# Design review: a minibinder for a bacterial MPN domain-containing protein

The target is a bacterial MPN domain-containing protein.

Target sequence: MRITIQKSEFEKIYNYALLQLPDEACGLIAGYDKEDGSREIRKVYLLTNTDHTNEHFSIDPREQLQAVREMRAEGLKPLGNWHSHPETPSRPSEEDKRLANDPNASYLILSLEEKEKPVLNAFHVESVNGDKVVRKEELVIVQEVENG

Starting binder sequence: MESREEREEEIEEILIRVMGYLYKEYEKMKDKFSDEERKEFKNNFMEMFFIMLARAFEKLEEEEEEE

Structure prediction before any mutation:
């Protein structure tokens, strides 16, 4: 699957994740599934990591419900979630895989392993006979103009 | 006469209320859970909401297509 994200929205994730160090930052993503089979991330939501650790994250249910109301008001579809890895690569950990139960979600991971060289990747996770299978999808950062 | 958008909004409001009650009950008892159990709850809370909402909206789409 080809997944696009507006550069301004990527920068929101990056800047917020830097501010949350040494903790993991997290949030939600929203946008559109297009008829050509691509996915467009139009808006990111920067939420509170209630675990307050550099190793895992949990999203506050109240913040999630508010973000969903905002997505609805703007006509955006929920597409998944994102979190940062302050000290590790942009790859799902074993815990990330275990907790990924929505095969339709895009799971975005931003690595700040090198803080000046952030790496954002998108993943899909399926359960096949009880095993989690991870697929890395191609994420492209685009300029804001063409999507209207 | 309700549009699909009005039906979707009603479903969303119902799910938000139900999930709100679930969260309140969790909050009353969360100190009885381990850190790992609390993390599991919050993750499941997050994903179950989106999964249920998507399935409900897919059902509405199917009903319109079956005219």
């Amino acid at each position: 699957m080809r997944i696009t994200i507006q550069k301004s929205e990527f920068e929101k994730i990056y800047n917020y994740a830097l501010l949350q160090l040494p903790d993991e930052a997290c949030g939600l993503i929203a946008g559109y599934d297009k008829e050509d089979g691509s996915r467009e991330i139009r808006k990111v939501y920067l939420l509170t990591n209630t675990d307050h650790t550099n190793e895992h994250f949990s999203i506050d249910p109240r913040e999630q419900l508010q973000a969903v109301r905002e997505m609805r008001a703007e006509g955006l579809k929920p597409l998944g979630n994102w979190h940062s890895h302050p000290e590790t690569p942009s790859r799902p950990s074993e815990e990330d895989k275990r907790l990924a139960n929505d095969p339709n979600a895009s799971y975005l991971i931003l690595s700040l392993e090198e803080k000046e060289k952030p790496v954002l990747n998108a993943f899909h996770v399926e359960s096949v006979n009880g095993d989690k299978v991870v697929r890395k999808e191609e994420l492209v950062i685009v300029q804001e103009v063409e999507n209207g | 006469m309700e549009s699909r958008e009005e039906r979707e909004e009603e479903i969303e409001e119902i799910l938000i209320r139900v999930m709100g009650y679930l969260y309140k009950e969790y909050e009353k008892m969360k100190d009885k859970f381990s850190d790992e159990e609390r993390k599991e709850f919050k993750n499941n809370f997050m994903e179950m909401f989106f999964i249920m909402l998507a399935r409900a909206f897919e059902k509405l789409e199917e009903e319109e297509e079956e005219e």

None of these binders has been made or assayed, so every structure and binding effect described is a prediction.

## Variant 1: positions 23 and 47

The binder's mutations are Y to N at position 23 and E to D at position 47. Y23, on the first helix, rests against target P61 and R62. E47, on the second, hydrogen-bonds to target N101 and Y107.

The predicted effect is strongly negative, and the starting design remains the baseline. The model cannot place this binder reliably, so its contacts are unknown. Both replacements are shorter and may fall short of their partners.

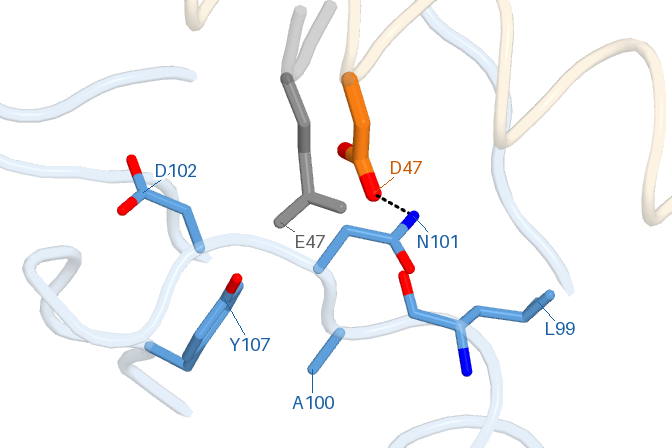
E to D at position 47, with the old side chain gray, the new one orange, and target residues including N101 and Y107 blue. Here and below, any dashes link polar atoms that lie close in one sampled model; only those that persist from model to model count as bonds in the text.

## Variant 2: positions 9 and 65

This variant changes E to Y at position 9 and E to K at position 65. E9 only grazes target R72, and E65 has no lasting target contact.

It is predicted to bind better and becomes the baseline. Y9 lies against R72, while K65 stays clear of the target. An aromatic ring suits arginine's flat charged group, making Y9 the likelier contributor, though neither mutation is tried alone.

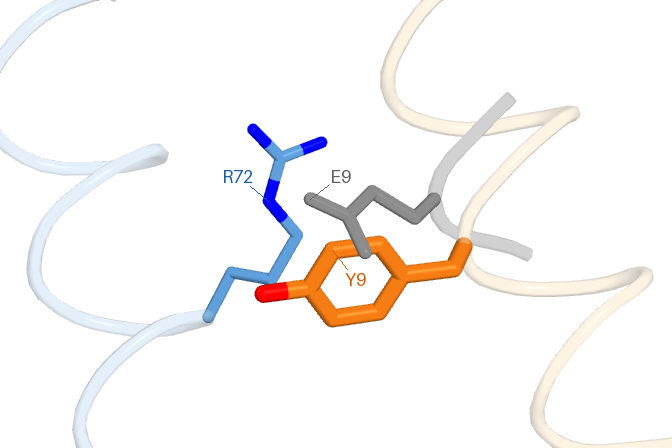
E to Y at position 9, beside target R72.

## Variant 3: positions 16, 49 and 50

The mutations are I to F at position 16, F to L at position 49 and F to M at position 50. I16 touches target V68 and R69, F49 touches V68, and F50 sits against L28, Q64, V68 and P78.

Computed binding is essentially unchanged, and the baseline stays. On the target, F16 adds L65 and R72, L49 adds Q64 and L65, and M50 trades Q64 and V68 for M71 and G80. Gains and costs may be cancelling.

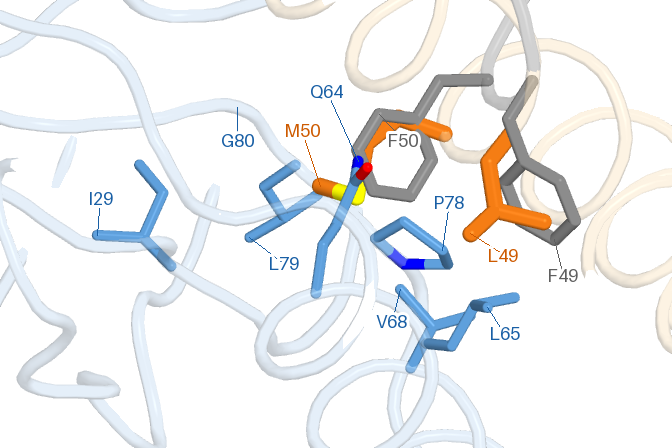
F to L at position 49 and F to M at position 50, near target L65, V68 and P78.

## Variant 4: positions 20, 49 and 50

Here G to E at position 20 joins F to L at position 49 and F to M at position 50. G20 hardly reaches target L65, while both phenylalanines lean on target V68.

Computed binding goes up, and all three mutations carry forward. E20 touches target L65 and forms a salt bridge with R69; L49 and M50 settle as in variant 3. The difference between the two variants could reflect the new bridge, glutamate's greater helix propensity, or keeping I16.

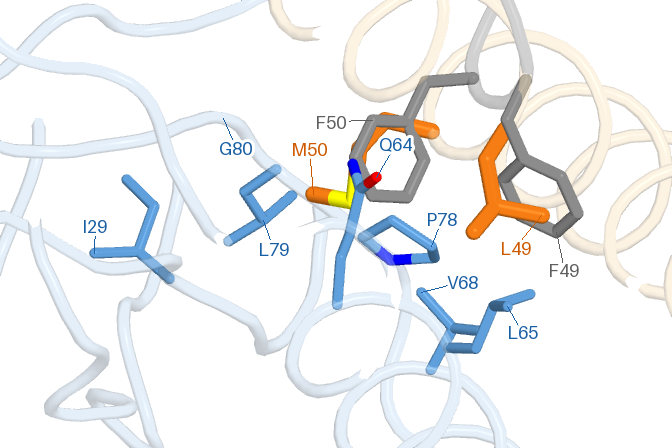
F to L at position 49 and F to M at position 50, with target Q64, V68 and G80.

## Variant 5: positions 8 and 39

The binder takes E to L at position 8 and K to R at position 39. E8 has no stable contact in this baseline. K39 touches target H56 and pairs with E95.

The variant is superior by the score and is the new baseline. R39 keeps both partners and also reaches target D51, while L8 finds no consistent partner. Arginine's broader charged group plausibly suits this acidic patch, although L8 may contribute.

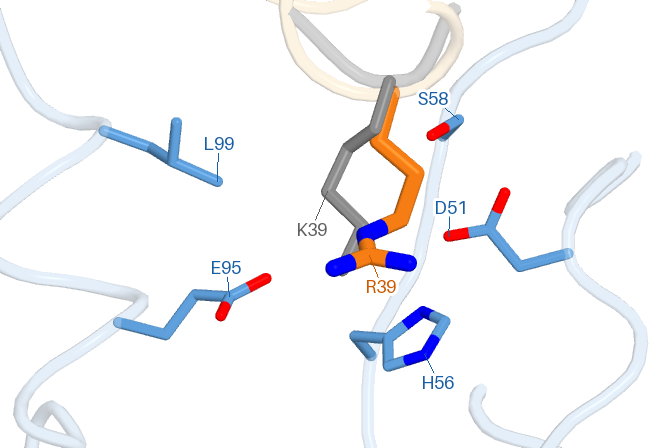
K to R at position 39, among target D51, H56 and E95.

## Variant 6: positions 16, 51 and 58

This variant combines I to F at position 16, I to K at position 51 and E to W at position 58. I16 contacts target R69 and R72, I51 contacts D102, and E58 forms a salt bridge with K77.

The predicted effect is negative, so it is set aside. F16 touches more of the target and K51 stays against D102, but W58 has no lasting contact. Binder F57 also leaves target Y32, G75 and L76. Loosening this end of the second helix may account for part of the loss.

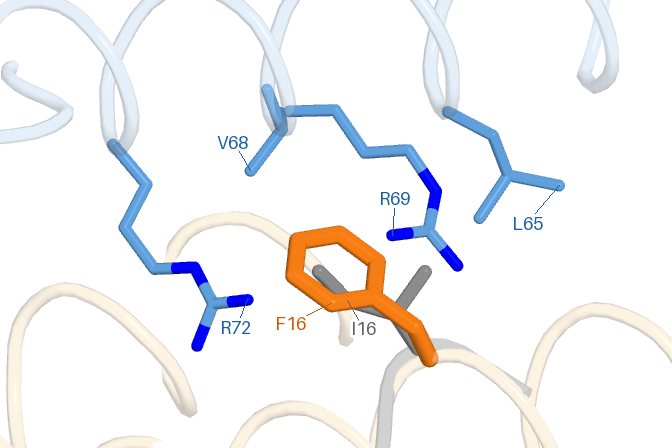
I to F at position 16, facing target L65, V68, R69 and R72.

## Variant 7: position 12

The only mutation is E to S at position 12. E12 lies against target R72 and forms a salt bridge with it.

The binder is predicted to bind better, and S12 enters the baseline. Serine hydrogen-bonds to R72, binder L8 now touches that arginine, and binder L53 and F57 reach target P78. A smaller residue may let the helices seat more closely, outweighing the lost charge pair.

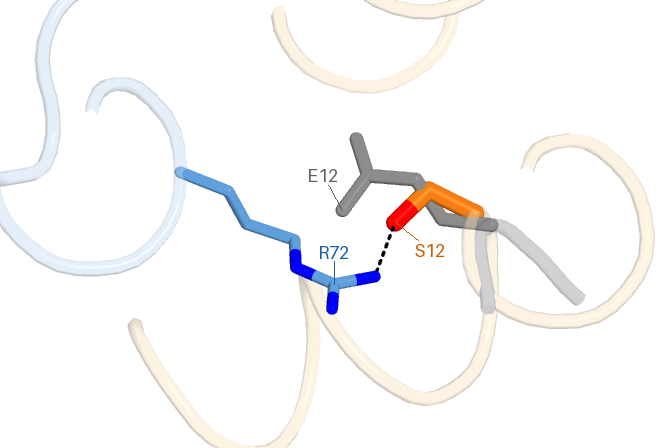
E to S at position 12, next to target R72.

## Variant 8: positions 16, 49 and 53

The changes are I to F at position 16, L to F at position 49 and L to I at position 53. I16 touches target R69; L49 touches Q64, L65 and V68; L53 touches V68, R72 and P78.

Computed binding goes down, and the baseline holds. F49 keeps leucine's partners and F16 adds target V68 and R72, but I53 loses R72 and binder E13 loses its bridge to R69. The rings may crowd this target helix.

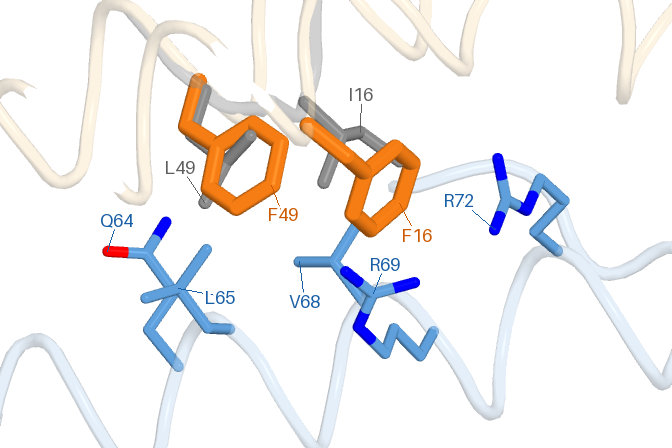
L to F at position 49 and I to F at position 16, along target L65, V68 and R69.

## Variant 9: positions 22 and 43

This variant has L to I at position 22 and N to H at position 43. L22 makes no regular target contact. N43 rests on target L99 and hydrogen-bonds to its backbone.

It is inferior by the score and is dropped. H43 still touches L99 but bonds to the backbone of target F57 instead, and binder E47 loses a hydrogen bond to N101. I22 remains off the interface, so any cost from it is probably indirect.

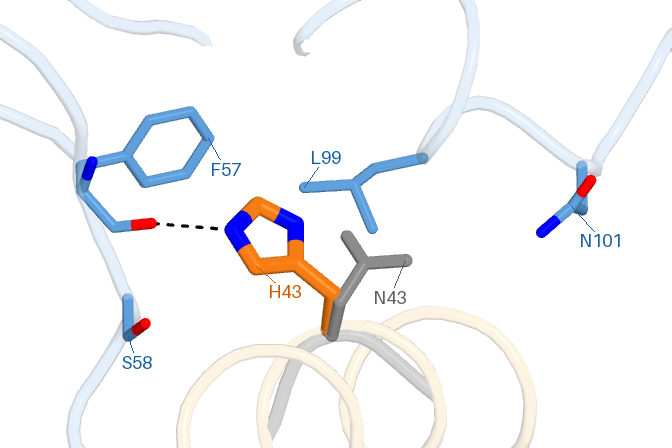
N to H at position 43, near target F57 and L99.

## Variant 10: positions 45 and 46

The mutations are F to Y at position 45 and M to E at position 46. F45 covers target P61 and L65, and M46 nestles among L28, I59, Q64 and N81.

Predicted binding is worse, so neither is kept. Both replacements retain these partners, and E46 adds a hydrogen bond to N81, though binder E47 loses its bond to target Y107. Burying a charge beside L28 and I59 probably costs more than the new bond repays; the hydroxyl of Y45 could also matter.

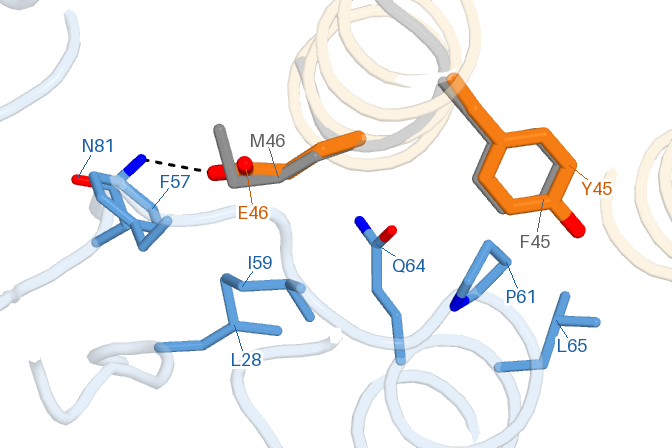
M to E at position 46 and F to Y at position 45, with target L28, I59, P61 and N81.

## Variant 11: positions 38 and 43

R to Q at position 38 accompanies N to H at position 43. R38 has no persistent target contact, while N43 bonds to the backbone of target L99.

The predicted effect is neutral, leaving the baseline in place. Q38 also stays off the target, and H43 again bonds to target F57. Both positions seem to tolerate these changes.

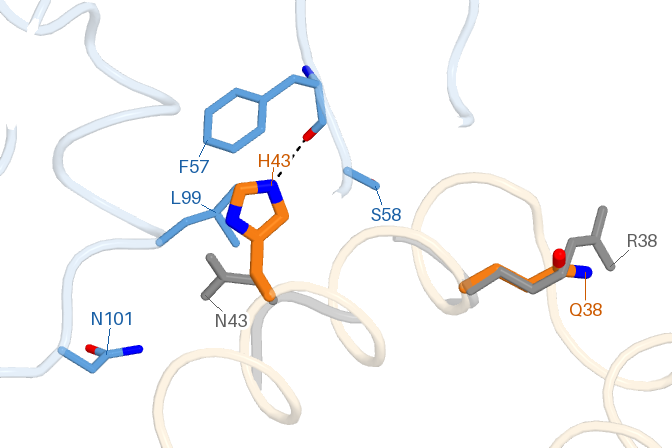
N to H at position 43, from the variant carrying Q38, near target F57 and L99.

## Variant 12: position 43

N to H at position 43 now appears alone, replacing the asparagine that bonds to target L99.

Computed binding stays level, and N43 is retained. H43 exchanges one backbone partner for another, and binder E47 again loses a bond to target N101. Since histidine alone is about neutral, the loss in variant 9 probably involves I22, whose branching close to the backbone is less suited to a helix.

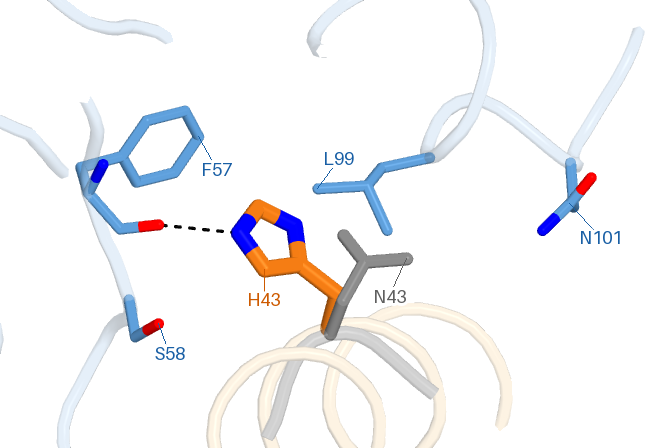
N to H at position 43 alone, with target F57, L99 and N101.

## Variant 13: position 17

The mutation is R to D at position 17. R17 only brushes target R69.

The predicted effect is negative, and R17 stays. D17 forms a salt bridge with R69, but binder E13 loses its own, and binder L8 and L53 slip off target R72 and P78, respectively. The new bridge appears merely to displace an existing one, and aspartate tends to weaken helices.

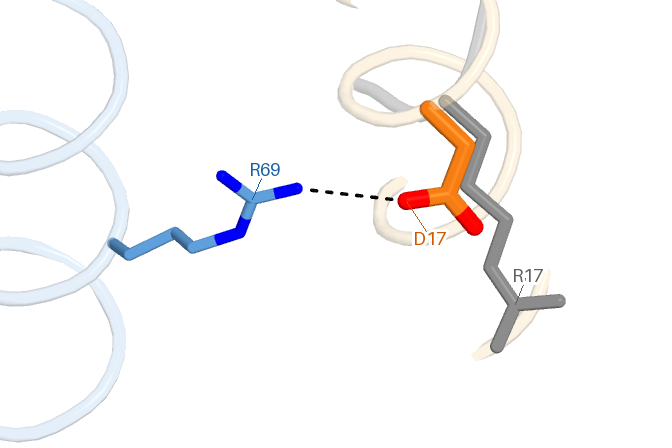
R to D at position 17, opposite target R69.

## Variant 14: positions 39 and 46

This variant makes R to E at position 39 and M to R at position 46. R39 touches target D51 and H56 and pairs with E95. M46 occupies the pocket by target L28 and I59.

Computed binding drops sharply, and both mutations are discarded. E39 puts a negative charge close to D51 and E95, while R46 keeps methionine's neighbors but brings a charge into a partly nonpolar pocket. Repulsion and charge burial could each contribute.

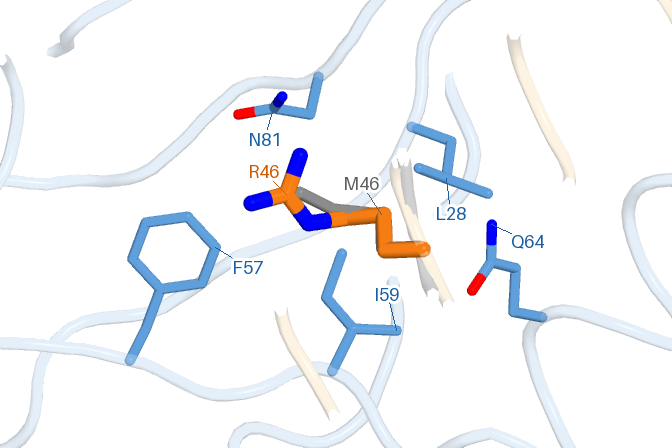
M to R at position 46, among target L28, I59, Q64 and N81.

## Variant 15: positions 16, 43 and 53

The mutations are I to F at position 16, N to H at position 43 and L to I at position 53. On the target, I16 touches R69, N43 bonds to L99, and L53 meets V68, R72 and P78.

The binder is predicted to bind worse, so the baseline stands. F16 spreads across target L65 to R72, H43 switches to target F57, and I53 loses R72. With H43 neutral alone, F16 or I53 is the likelier cause.

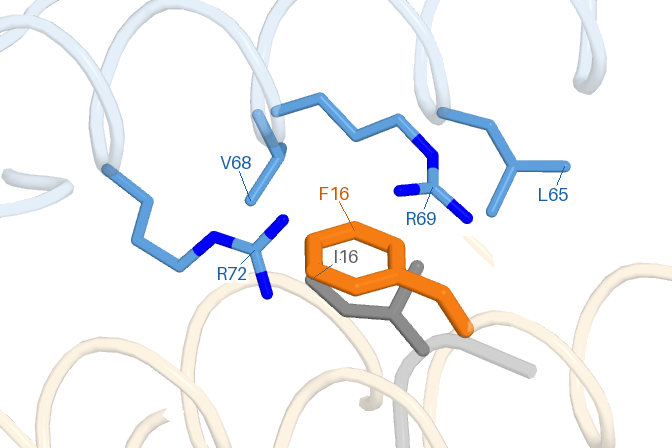
I to F at position 16, against target L65, V68, R69 and R72.

## Variant 16: positions 13, 25 and 58

This variant carries E to D at position 13, E to K at position 25 and E to D at position 58. E13 forms salt bridges with target R69 and R72, E25 has no settled partner, and E58 pairs with target K77.

By the score it is on a par with the baseline and is not adopted. D13 only skims R72, K25 stays unengaged, and D58 keeps the K77 bridge. The bridges from position 13 seem dispensable, unless another mutation offsets their loss.

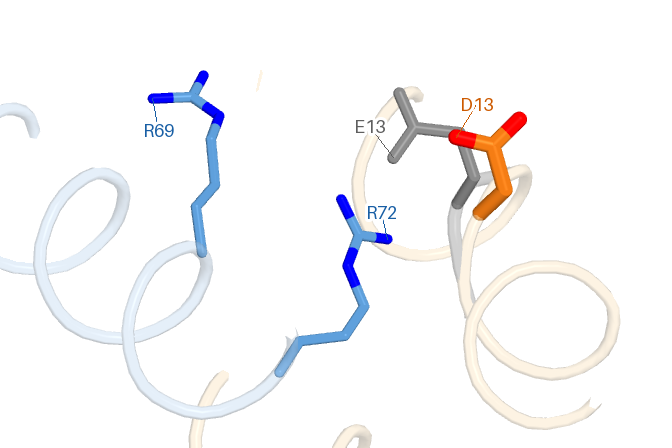
E to D at position 13, near target R69 and R72.

## Variant 17: positions 45, 51 and 61

The binder receives F to N at position 45, I to V at position 51 and E to D at position 61. F45 lies over target P61 and L65, I51 touches target D102, and binder E61 has no regular contact.

The variant is far inferior by the score and is dropped. N45 loses hold of the target, and binder K42 and Y23 lose nearby contacts. V51 still touches D102, and D61 stays unengaged. Uncovering the nonpolar patch at target P61 and L65 is the most plausible cause.

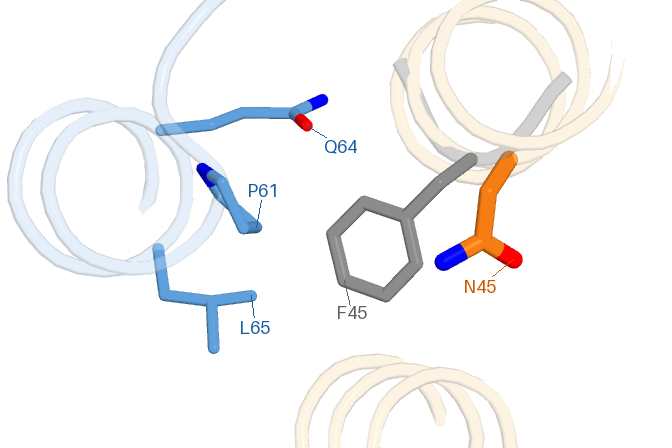
F to N at position 45, by target P61, Q64 and L65.

## Variant 18: positions 16 and 43

I to F at position 16 is paired with N to H at position 43. I16 touches target R69, and N43 bonds to target L99.

Computed binding goes down, and neither is kept. H43 behaves as before, while F16 touches target V68, R69 and R72. Comparison with variant 12 points to F16: despite its wider contact, the ring may be too bulky here.

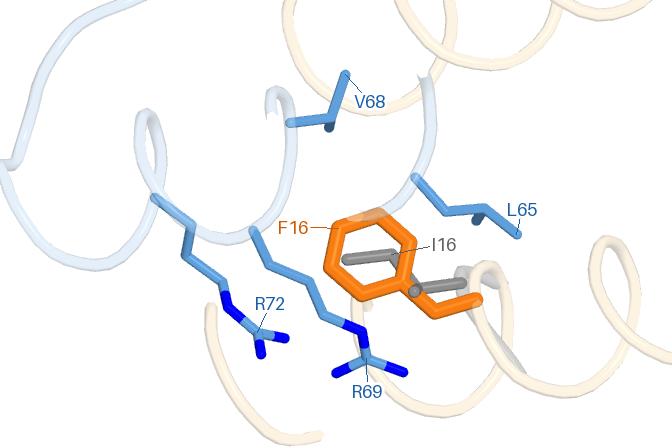
I to F at position 16, with target V68, R69 and R72.

## Variant 19: positions 16 and 23

The mutations are I to W at position 16 and Y to I at position 23. I16 rests on target R69. Y23 covers target P61, R62 and L65 and hydrogen-bonds to R62.

The predicted effect is strongly negative, and the baseline is unchanged. W16 touches R69 and R72, and I23 keeps tyrosine's neighbors without the hydrogen bond. Binder F45 leaves target L65, and M46 leaves I59. Extra bulk at 16 and the missing tyrosine may together unseat the central contacts.

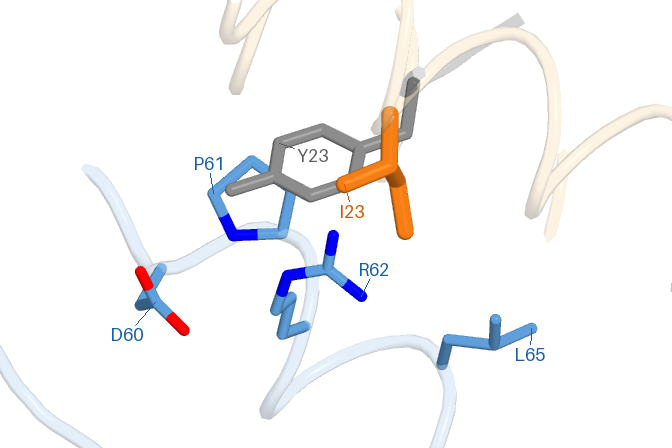
Y to I at position 23, near target P61, R62 and L65.

## What this target wants

The best design is variant 7, predicted to bind far better than the start and with a confidently modelled interface. It carries L8, Y9, S12, E20, R39, L49, M50 and K65.

Final binder sequence: MESREERLYEISEILIRVMEYLYKEYEKMKDKFSDEERREFKNNFMEMLMIMLARAFEKLEEEEKEE

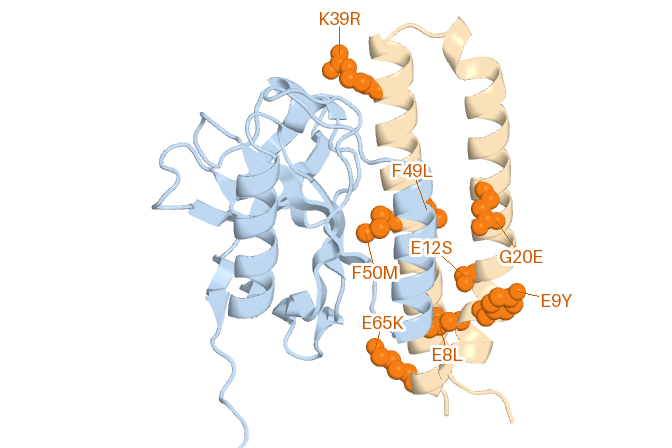
The final complex, with the target pale blue, the binder pale orange, and side chains that differ from the start as orange spheres.

The predictions favor a nonpolar center on the binder's second helix: F45 over target P61 and L65, M46 by L28 and I59, and L49, M50 and L53 across V68, M71 and P78. Variants with a charge at 46 or a small polar residue at 45 are predicted to bind worse, though all include other mutations.

Around that center, they favor matching the target's charges and polar groups: arginine at 39 for D51 and E95, glutamate at 20 for R69, an acid at 58 for K77, and E47 for N101 and Y107. Position 43 accepts asparagine or histidine. On the first helix, they favor tyrosine at 9 and a small serine at 12 beside target R72, isoleucine at 16, and tyrosine at 23 against target P61 and R62.

The predictions argue against large rings at 16, aspartate at 17 and an acid at 39. An added contact or salt bridge does not by itself raise computed binding, especially when it displaces a neighbor's.